User: Here are the sequences of a polymer-forming cytoskeletal protein from an Actinomycetes bacterium and a minibinder designed against it.

Target: MLLKKTPEIKGSKTITVIAEGVTVEGKINSPGITRIDGIVKGEIISDIELVIGKEGKVNATVQTKNVIVAGSFNGEMNATGEVEISSTGKFIGILTQKDALLTIVKGGLFKGESIISQSGTTPGTSSSMQTPKEKK

Starting binder: GPPPPYTEIDAPIRFKGLDGREYDRRVRAYIGIDRDGEPVVRVEGLPPEEAREFEAALAALLREALRR

This is the structural model for those sequences.
């Protein structure tokens, strides 16, 4: 193997940085924290936290726990924890959360939809979701 | 044993190295940080010498980013 030393994990956070000037057009799968200061298009899975830095530009579908948007995001994001849009942040698209844990700092932009996901364990089942509304 | 927790990237990756050279390759990259805080980059999908150049250039760029 070419790697003689592997990164150490001690239960502390592991961070991966997509640096300014780097463009990734595909899939990113991180077990820890991902900071994006460059350009990412496609799909991002970041198990603990995603930080879009002030210079970061992300056009993607995102699955994460916590997120801080200080740069630009366009797309769809599913966040199971806290979401903060910083004073320089711009979020355009759809944010899905289980709880309303969205903070927009003064100056931040959120344009789109904020959805609180209701539990639906079997999307192919038509019981509750397909039932006509009572009188409208 | 279980593999270390690396970030996996399956993508075209494009960047300009610190020396001004441009890199644009489709790779499967594994990125981590060792105990000293230094980026570790390994890529698959390139010939060995090209992989070493890509890995070194990307790691250097990430190291610069981590200093901030």
């Amino acid at each position: 193997m070419l790697l003689k030393k592997t990164p150490e994990i001690k239960g502390s956070k592991t961070i991966t940085v997509i640096a300014e000037g780097v463009t990734v057009e595909g899939k990113i799968n991180s077990p820890g924290i991902t900071r994006i200061d460059g350009i990412v298009k496609g799909e991002i899975i970041s198990d603990i936290e995603l930080v879009i830095g002030k210079e970061g530009k992300v056009n993607a579908t995102v699955q994460t726990k916590n997120v801080i948007v200080a740069g630009s995001f366009n797309g769809e994001m599913n966040a199971t924890g806290e979401v903060e849009i910083s004073s320089t942040g711009k979020f355009i698209g759809i944010l899905t959360q289980k709880d309303a844990l969205l903070t927009i700092v003064k100056g931040g932009l959120f344009k789109g939809e904020s959805i609180i996901s209701q539990s639906g364990t079997t999307p192919g089942t038509s019981s509750s979701m397909q039932t006509p509304k009572e009188k409208k | 044993g279980p593999p270390p927790p690396y970030t996996e990237i399956d993508a075209p990756i494009r960047f300009k190295g610190l020396d001004g050279r441009e890199y644009d390759r489709r790779v499967r990259a594994y990125i981590g940080i060792d105990r000293d805080g230094e980026p570790v980059v390994r890529v698959e999908g390139l010939p060995p010498e090209e992989a070493r150049e890509f890995e070194a250039a990307l790691a250097a760029l990430l190291r610069e980013a981590l200093r901030r």

How does the binder sit?

Expert: All structures and binding effects here are computed, not measured. The binder's first strand pairs with a target strand: binder E8, D10, P12 and R14 make backbone hydrogen bonds to target N29, K27, E25 and T23. Between them, binder I9, A11, I13 and F15 rest against target I28, G26, V24 and V22. Binder T7 hydrogen-bonds to target T16 and S30, second-strand I31 and I33 meet target T16 and I15, and the helix covers target V17 and A19.

Each step alters the reference, meaning the best design so far.

User: With E8D/A11Y/R14Y/K16R, does the binder become less sticky?

Expert: Yes, far less sticky by prediction. All four substitutions lie in the pairing strand, and the variant cannot be placed reliably. Binder A11 sits against target G26, where tyrosine may be too bulky, but its effect is not isolated.

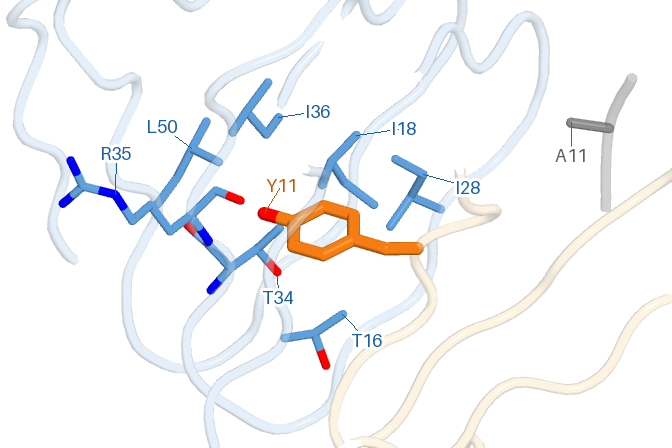
A11Y overlaid on the earlier pose near target I18, I28 and I36, with the old side chain gray, the new one orange and target residues blue. These views use one predicted model apiece and draw its polar contacts as dashes; the text goes by what most predictions agree on, which may be fewer bonds.

User: Would Y6K/E8Q/I33Y/R42W hurt the binder's grip?

Expert: Yes, it is predicted to weaken binding. Binder Q8 keeps the backbone bond to target N29, K6 meets target I9, and Y33 adds a hydrogen bond to the backbone of target I15. Position 42 has no lasting contact either way. These contacts don't explain the loss.

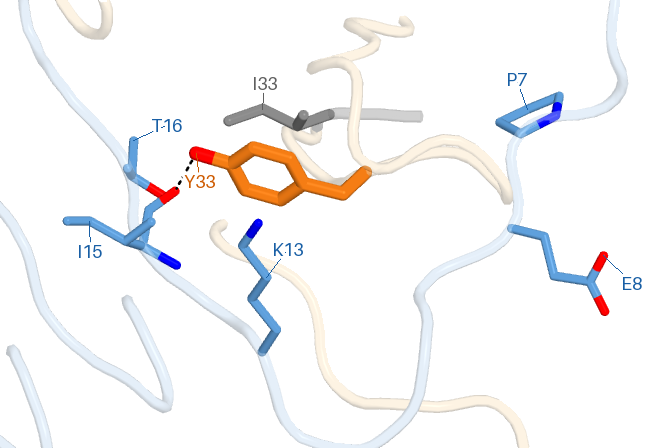
I33Y with target K13, I15 and T16.

User: What is the net effect of E8T/I33R?

Expert: A large predicted loss. Binder T8 preserves the backbone bond to target N29, but R33 only grazes target I15, where isoleucine sat snugly. A charged side chain may suit that hydrophobic neighbor poorly, though losing the glutamate could also matter.

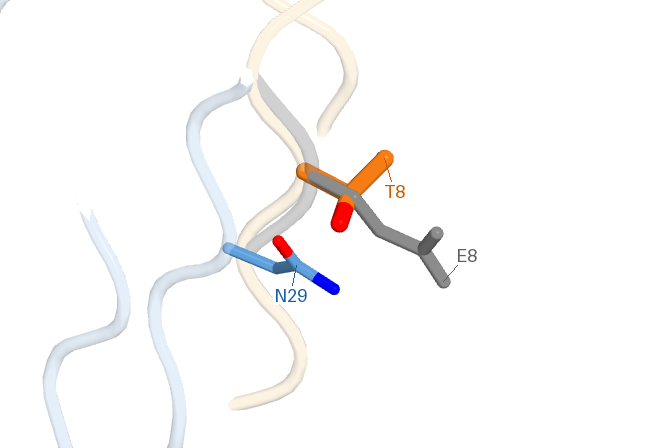
E8T beside target N29.

User: How does E8R/R42N look for binding?

Expert: Very poor: predicted binding falls sharply, and no dependable pose emerges. Binder R42 had no lasting target contact, so suspicion falls on reversing the charge at position 8, opposite target N29. An effect on the binder's own fold is also possible.

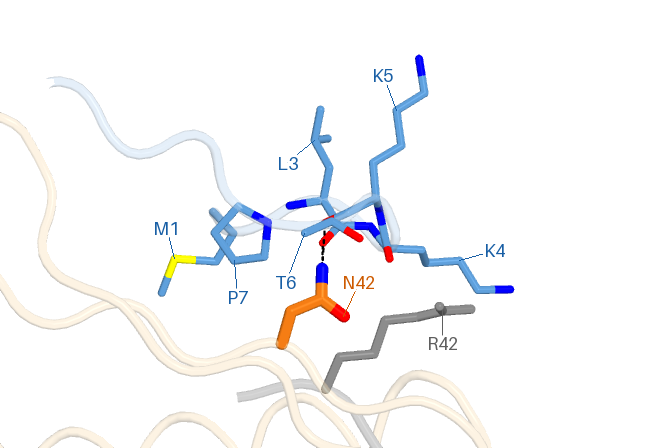
R42N with target M1 and L3 through P7.

User: Does P5G/P12R make the binder less sticky?

Expert: No, it is predicted to become much stickier, and this variant becomes the reference. Binder G5 gives up proline's contact with target I9 and brushes target T14 and P31, while binder I13 loosens from target V24. Binder R12 keeps the backbone bond to target E25.

Proline lacks a backbone NH and fits strands poorly, so arginine may regularize the pairing while bringing positive charge near E25. The two substitutions share the credit.

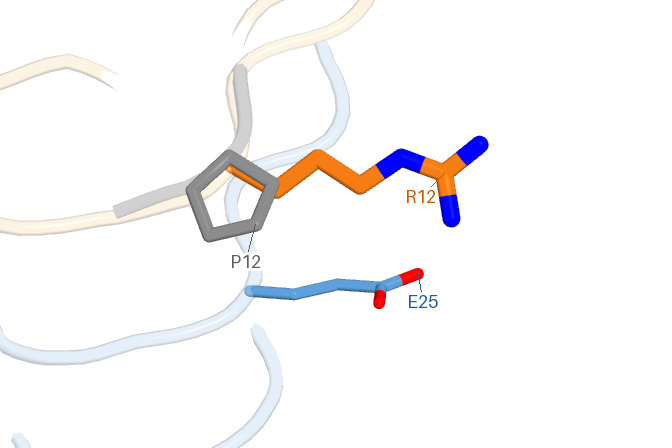
P12R beside target E25.

User: Would D10E/D34E/R35K/L62V hurt the grip?

Expert: No, predicted binding holds steady, so the reference stays. Binder E10 retains the charge and the backbone bond to target K27. Positions 34 and 35 lose faint contacts, the smaller V62 eases off target V17, and binder L61 leaves target V22. Those contacts appear dispensable.

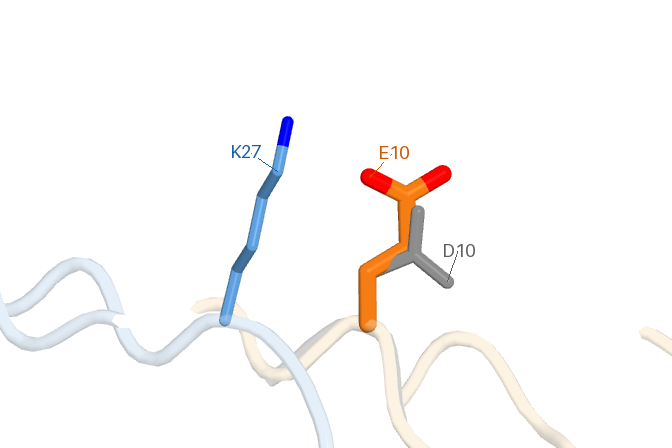
D10E beside target K27.

User: What is the net effect of K16V/I31K/L62F/L66M?

Expert: A large predicted loss, with no trustworthy placement. Binder I31 lay against target T16, and L62 against target V17. Lysine at 31 and a bulky ring at 62 could disrupt that packing or the binder's core, but the causes can't be separated.

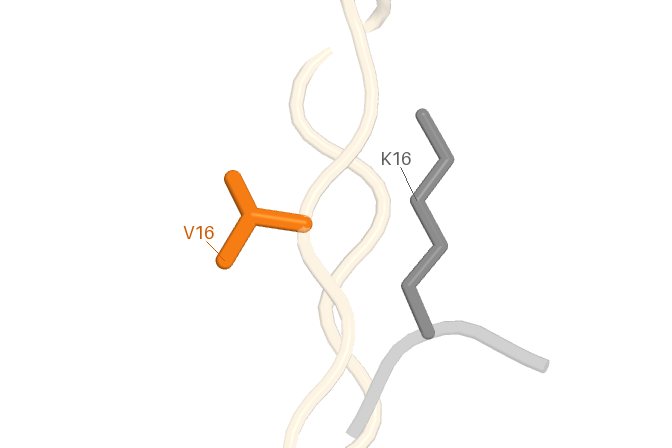
K16V overlaid on the earlier pose, with no target residue close enough to draw.

User: How does Y6F/R12D/D34N/L61S look?

Expert: Poor; predicted binding deteriorates. Binder D12 keeps its backbone bond but puts negative charge beside target E25, a plausible repulsion. Binder S61 also trades leucine's hydrophobic contact with target V22 for a slight touch on target A19. Little changes at positions 6 and 34.

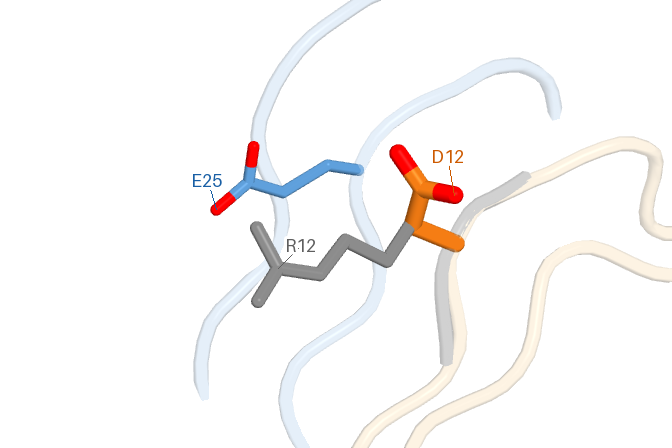
R12D beside target E25.

User: With E8N/R14D/I33L/A65V, does the binder become less sticky?

Expert: Yes, it is predicted to be less sticky, and the pose shifts. In the reference, binder R14 lies along target T23 and forms a salt bridge with target E25. Aspartate keeps only the backbone bond, which may explain the decline. New contacts, binder V65 with target L2 and binder I13 with target V24, don't compensate.

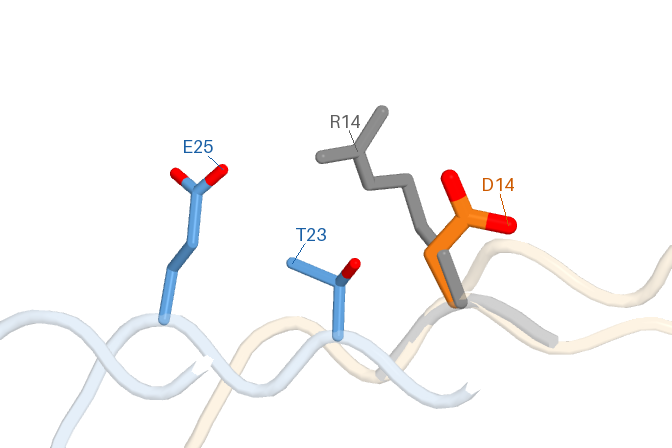
R14D with target T23 and E25.

User: Would Y6G/F15W/I33E/L61T hurt the grip?

Expert: Yes, predicted binding weakens greatly, and the binder shifts. Binder W15 only skims target V22, where phenylalanine fitted closely. Binder E33 leaves target I9 and I15 for the vicinity of target G11 and K13, and T61 moves from target V22 to V17. Disturbed hydrophobic packing is a likely contributor.

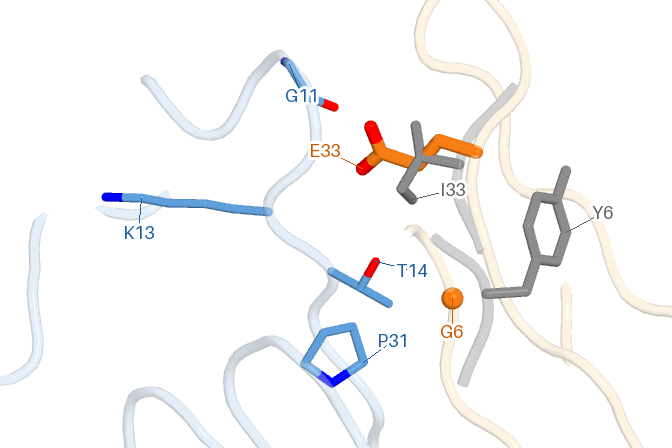
I33E and Y6G with target G11, K13, T14 and P31, the old binder overlaid on the new pose.

User: What is the net effect of Y6F/I31V?

Expert: No net effect is predicted, and neither is kept. Binder F6 brushes target N29 and P31 as tyrosine did, so the hydroxyl seems unnecessary. Binder V31, still branched and hydrophobic, maintains the contact with target T16.

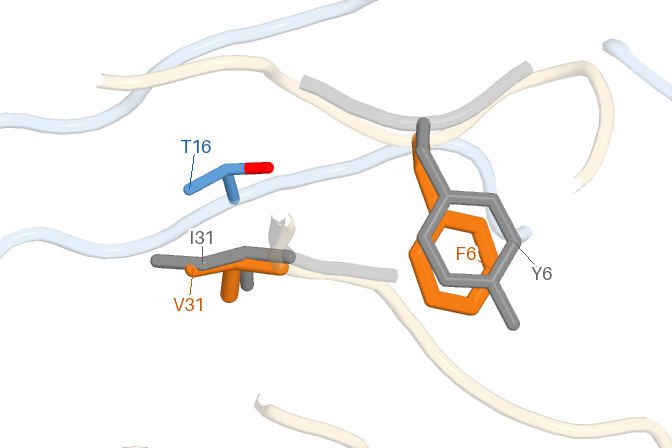
Y6F and I31V, with target T16.

User: How does K16R/R35D look?

Expert: Unremarkable, with predicted binding and the reference unchanged. Binder R16 grazes target G21 as lysine did. Binder D35 loses a faint contact with target E8, and binder L61 leaves target V22. Tolerance of a charge reversal suggests that loop position 35 contributes little.

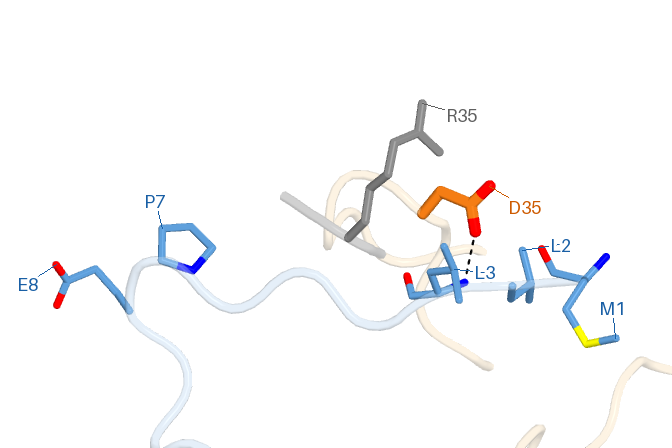
R35D with target M1, L2, L3, P7 and E8.

User: Does Y6A/A11N/R14L/F15Y make the binder less sticky?

Expert: Yes, far less by prediction, and its placement becomes uncertain. Binder L14 cannot form arginine's salt bridge with target E25. Binder N11 and Y15 bring polar groups to positions that nestled against target G26 and V22. Any of these could contribute.

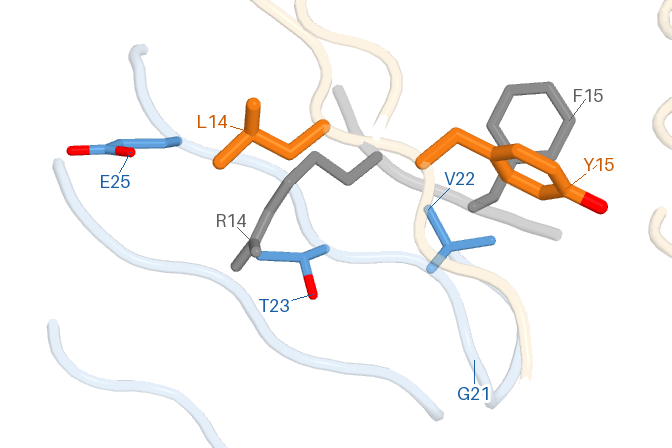
R14L and F15Y with target G21, V22, T23 and E25.

User: Would I13L/R14Q/F15N/D34N hurt the grip?

Expert: Yes, the predicted weakening is large. Binder L13 sits closer against target V24, but Q14 loses the salt bridge with target E25 and the side-chain contact with target T23. Small, polar N15 hardly reaches target V22, which binder L61 also leaves. Backbone pairing alone seems insufficient.

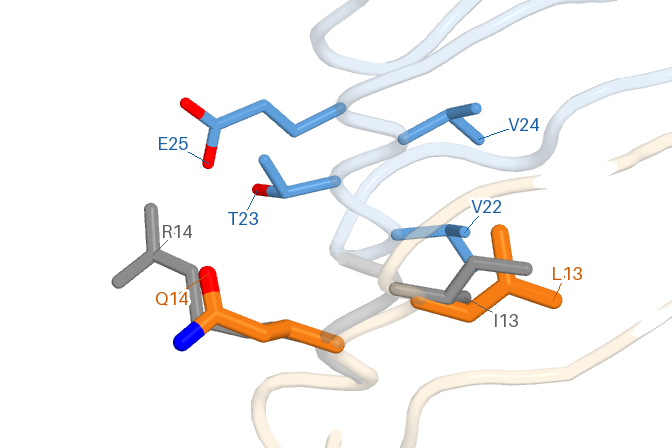
R14Q and I13L with target V22 through E25.

User: What is the net effect of E8S/F15N/K16R/R35T?

Expert: A large predicted loss. Binder S8 still bonds to the backbone of target N29, while N15 again gives up close contact with target V22. Since K16R and a different substitution at 35 were tolerated, F15N and E8S are the likelier causes.

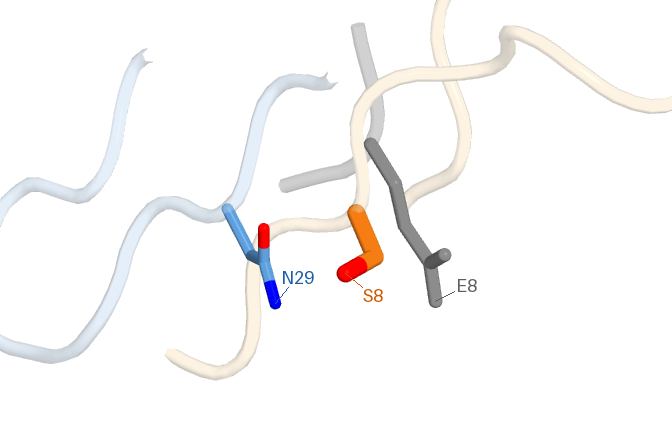
E8S beside target N29.

User: How does Y6F/E44Q look?

Expert: Unremarkable: predicted binding is level, so the reference stands. Binder F6 keeps its light contacts, and third-strand position 44 has no lasting target partner with either residue. Binder L61 again leaves target V22 without apparent cost.

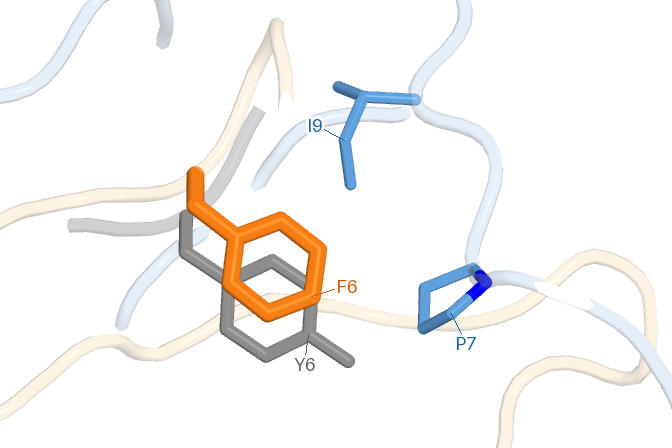
Y6F with target P7 and I9.

User: With Y6K/D10L/D34Q/L66K, does the binder become less sticky?

Expert: Yes, much less sticky in the prediction. Binder L10 keeps the backbone bond to target K27 but removes a negative charge beside that lysine. Binder K66 loses a light hydrophobic touch on target V17, and Q34 loses faint contacts too. Electrostatics may contribute, but the contact changes are small for such a drop.

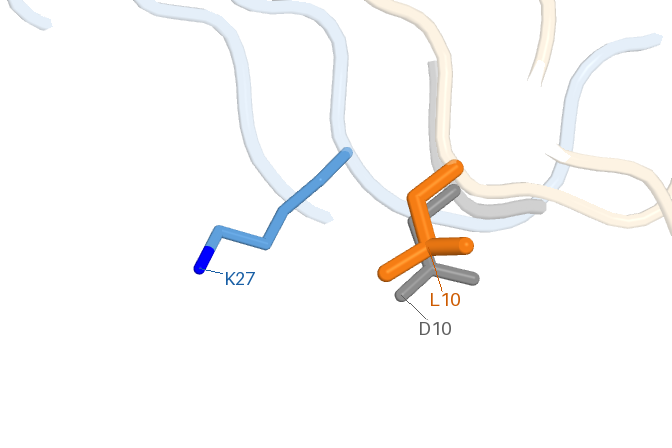
D10L beside target K27.

User: Would Y6F/R35D/L58F/L62T hurt the grip?

Expert: No, it is predicted to improve it, and this variant becomes the reference. In the binder's helix, F58 reaches target V22 lightly where leucine had no lasting contact, while T62 eases off target V17 and L61 leaves V22. Y6F and R35D appeared in neutral steps, so helix repacking is a reasonable guess, though the modest contacts don't establish it.

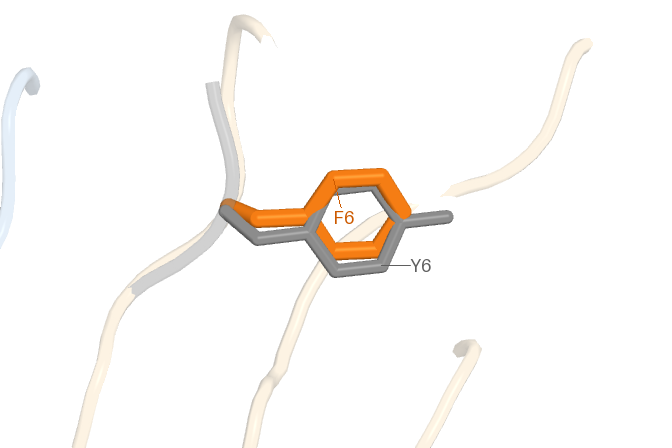
Y6F, with no target residue close enough to draw.

User: What is the net effect of A11V/R12I/D35N/F58L?

Expert: A large predicted loss, so none is kept. Binder V11 still meets target G26 but loses close contact with target E25, and I12 keeps the backbone bond while removing the positive charge near E25. Binder T7 loses its hydrogen bond to target S30, although binder I33 gains a backbone bond to target I15. Binder L58 still grazes target V22, so the strand substitutions look more suspect.

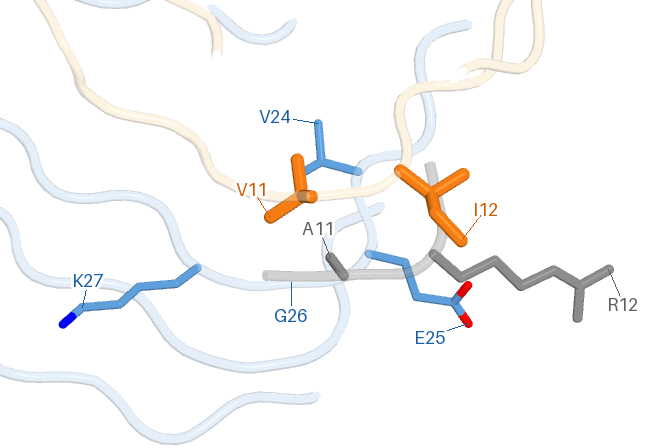
A11V and R12I with target V24 through K27.

User: Which design comes out best, and what does this target want?

Expert: The best carries P5G/Y6F/P12R/R35D/L58F/L62T. It has a confidently modelled interface and is predicted to bind far better than the start.

Final binder: GPPPGFTEIDARIRFKGLDGREYDRRVRAYIGIDDDGEPVVRVEGLPPEEAREFEAAFAALTREALRR

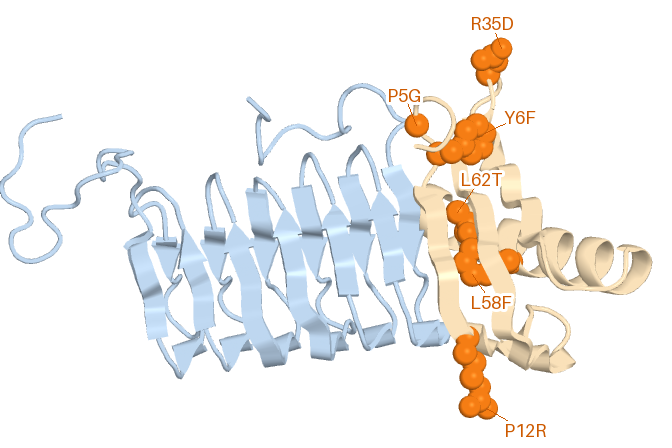
The final complex, with the target pale blue, the binder pale orange and side chains that differ from the start as orange spheres.

The predictions favor a binder strand paired along target T23 to N29 through binder positions 8, 10, 12 and 14. They favor arginines at 12 and 14 near target E25, and an acidic residue at 10 beside target K27. Every variant replacing binder E8 fares worse, though its backbone bond often survives.

The favored packing uses binder T7 to hydrogen-bond with target T16 and S30, I9 against target I28, a small A11 against target G26, and F15 against target V22. In the helix, binder L61 and L66 cover target A19 and V17. Binder positions 35 and 44 appear tolerant, as does a tyrosine-to-phenylalanine swap at 6.

The predictions disfavor acidic residues near target E25, larger residues at binder 11, replacing binder F15, and charges at binder 31 or 33. Because the substitutions come in groups, each of these preferences remains an inference.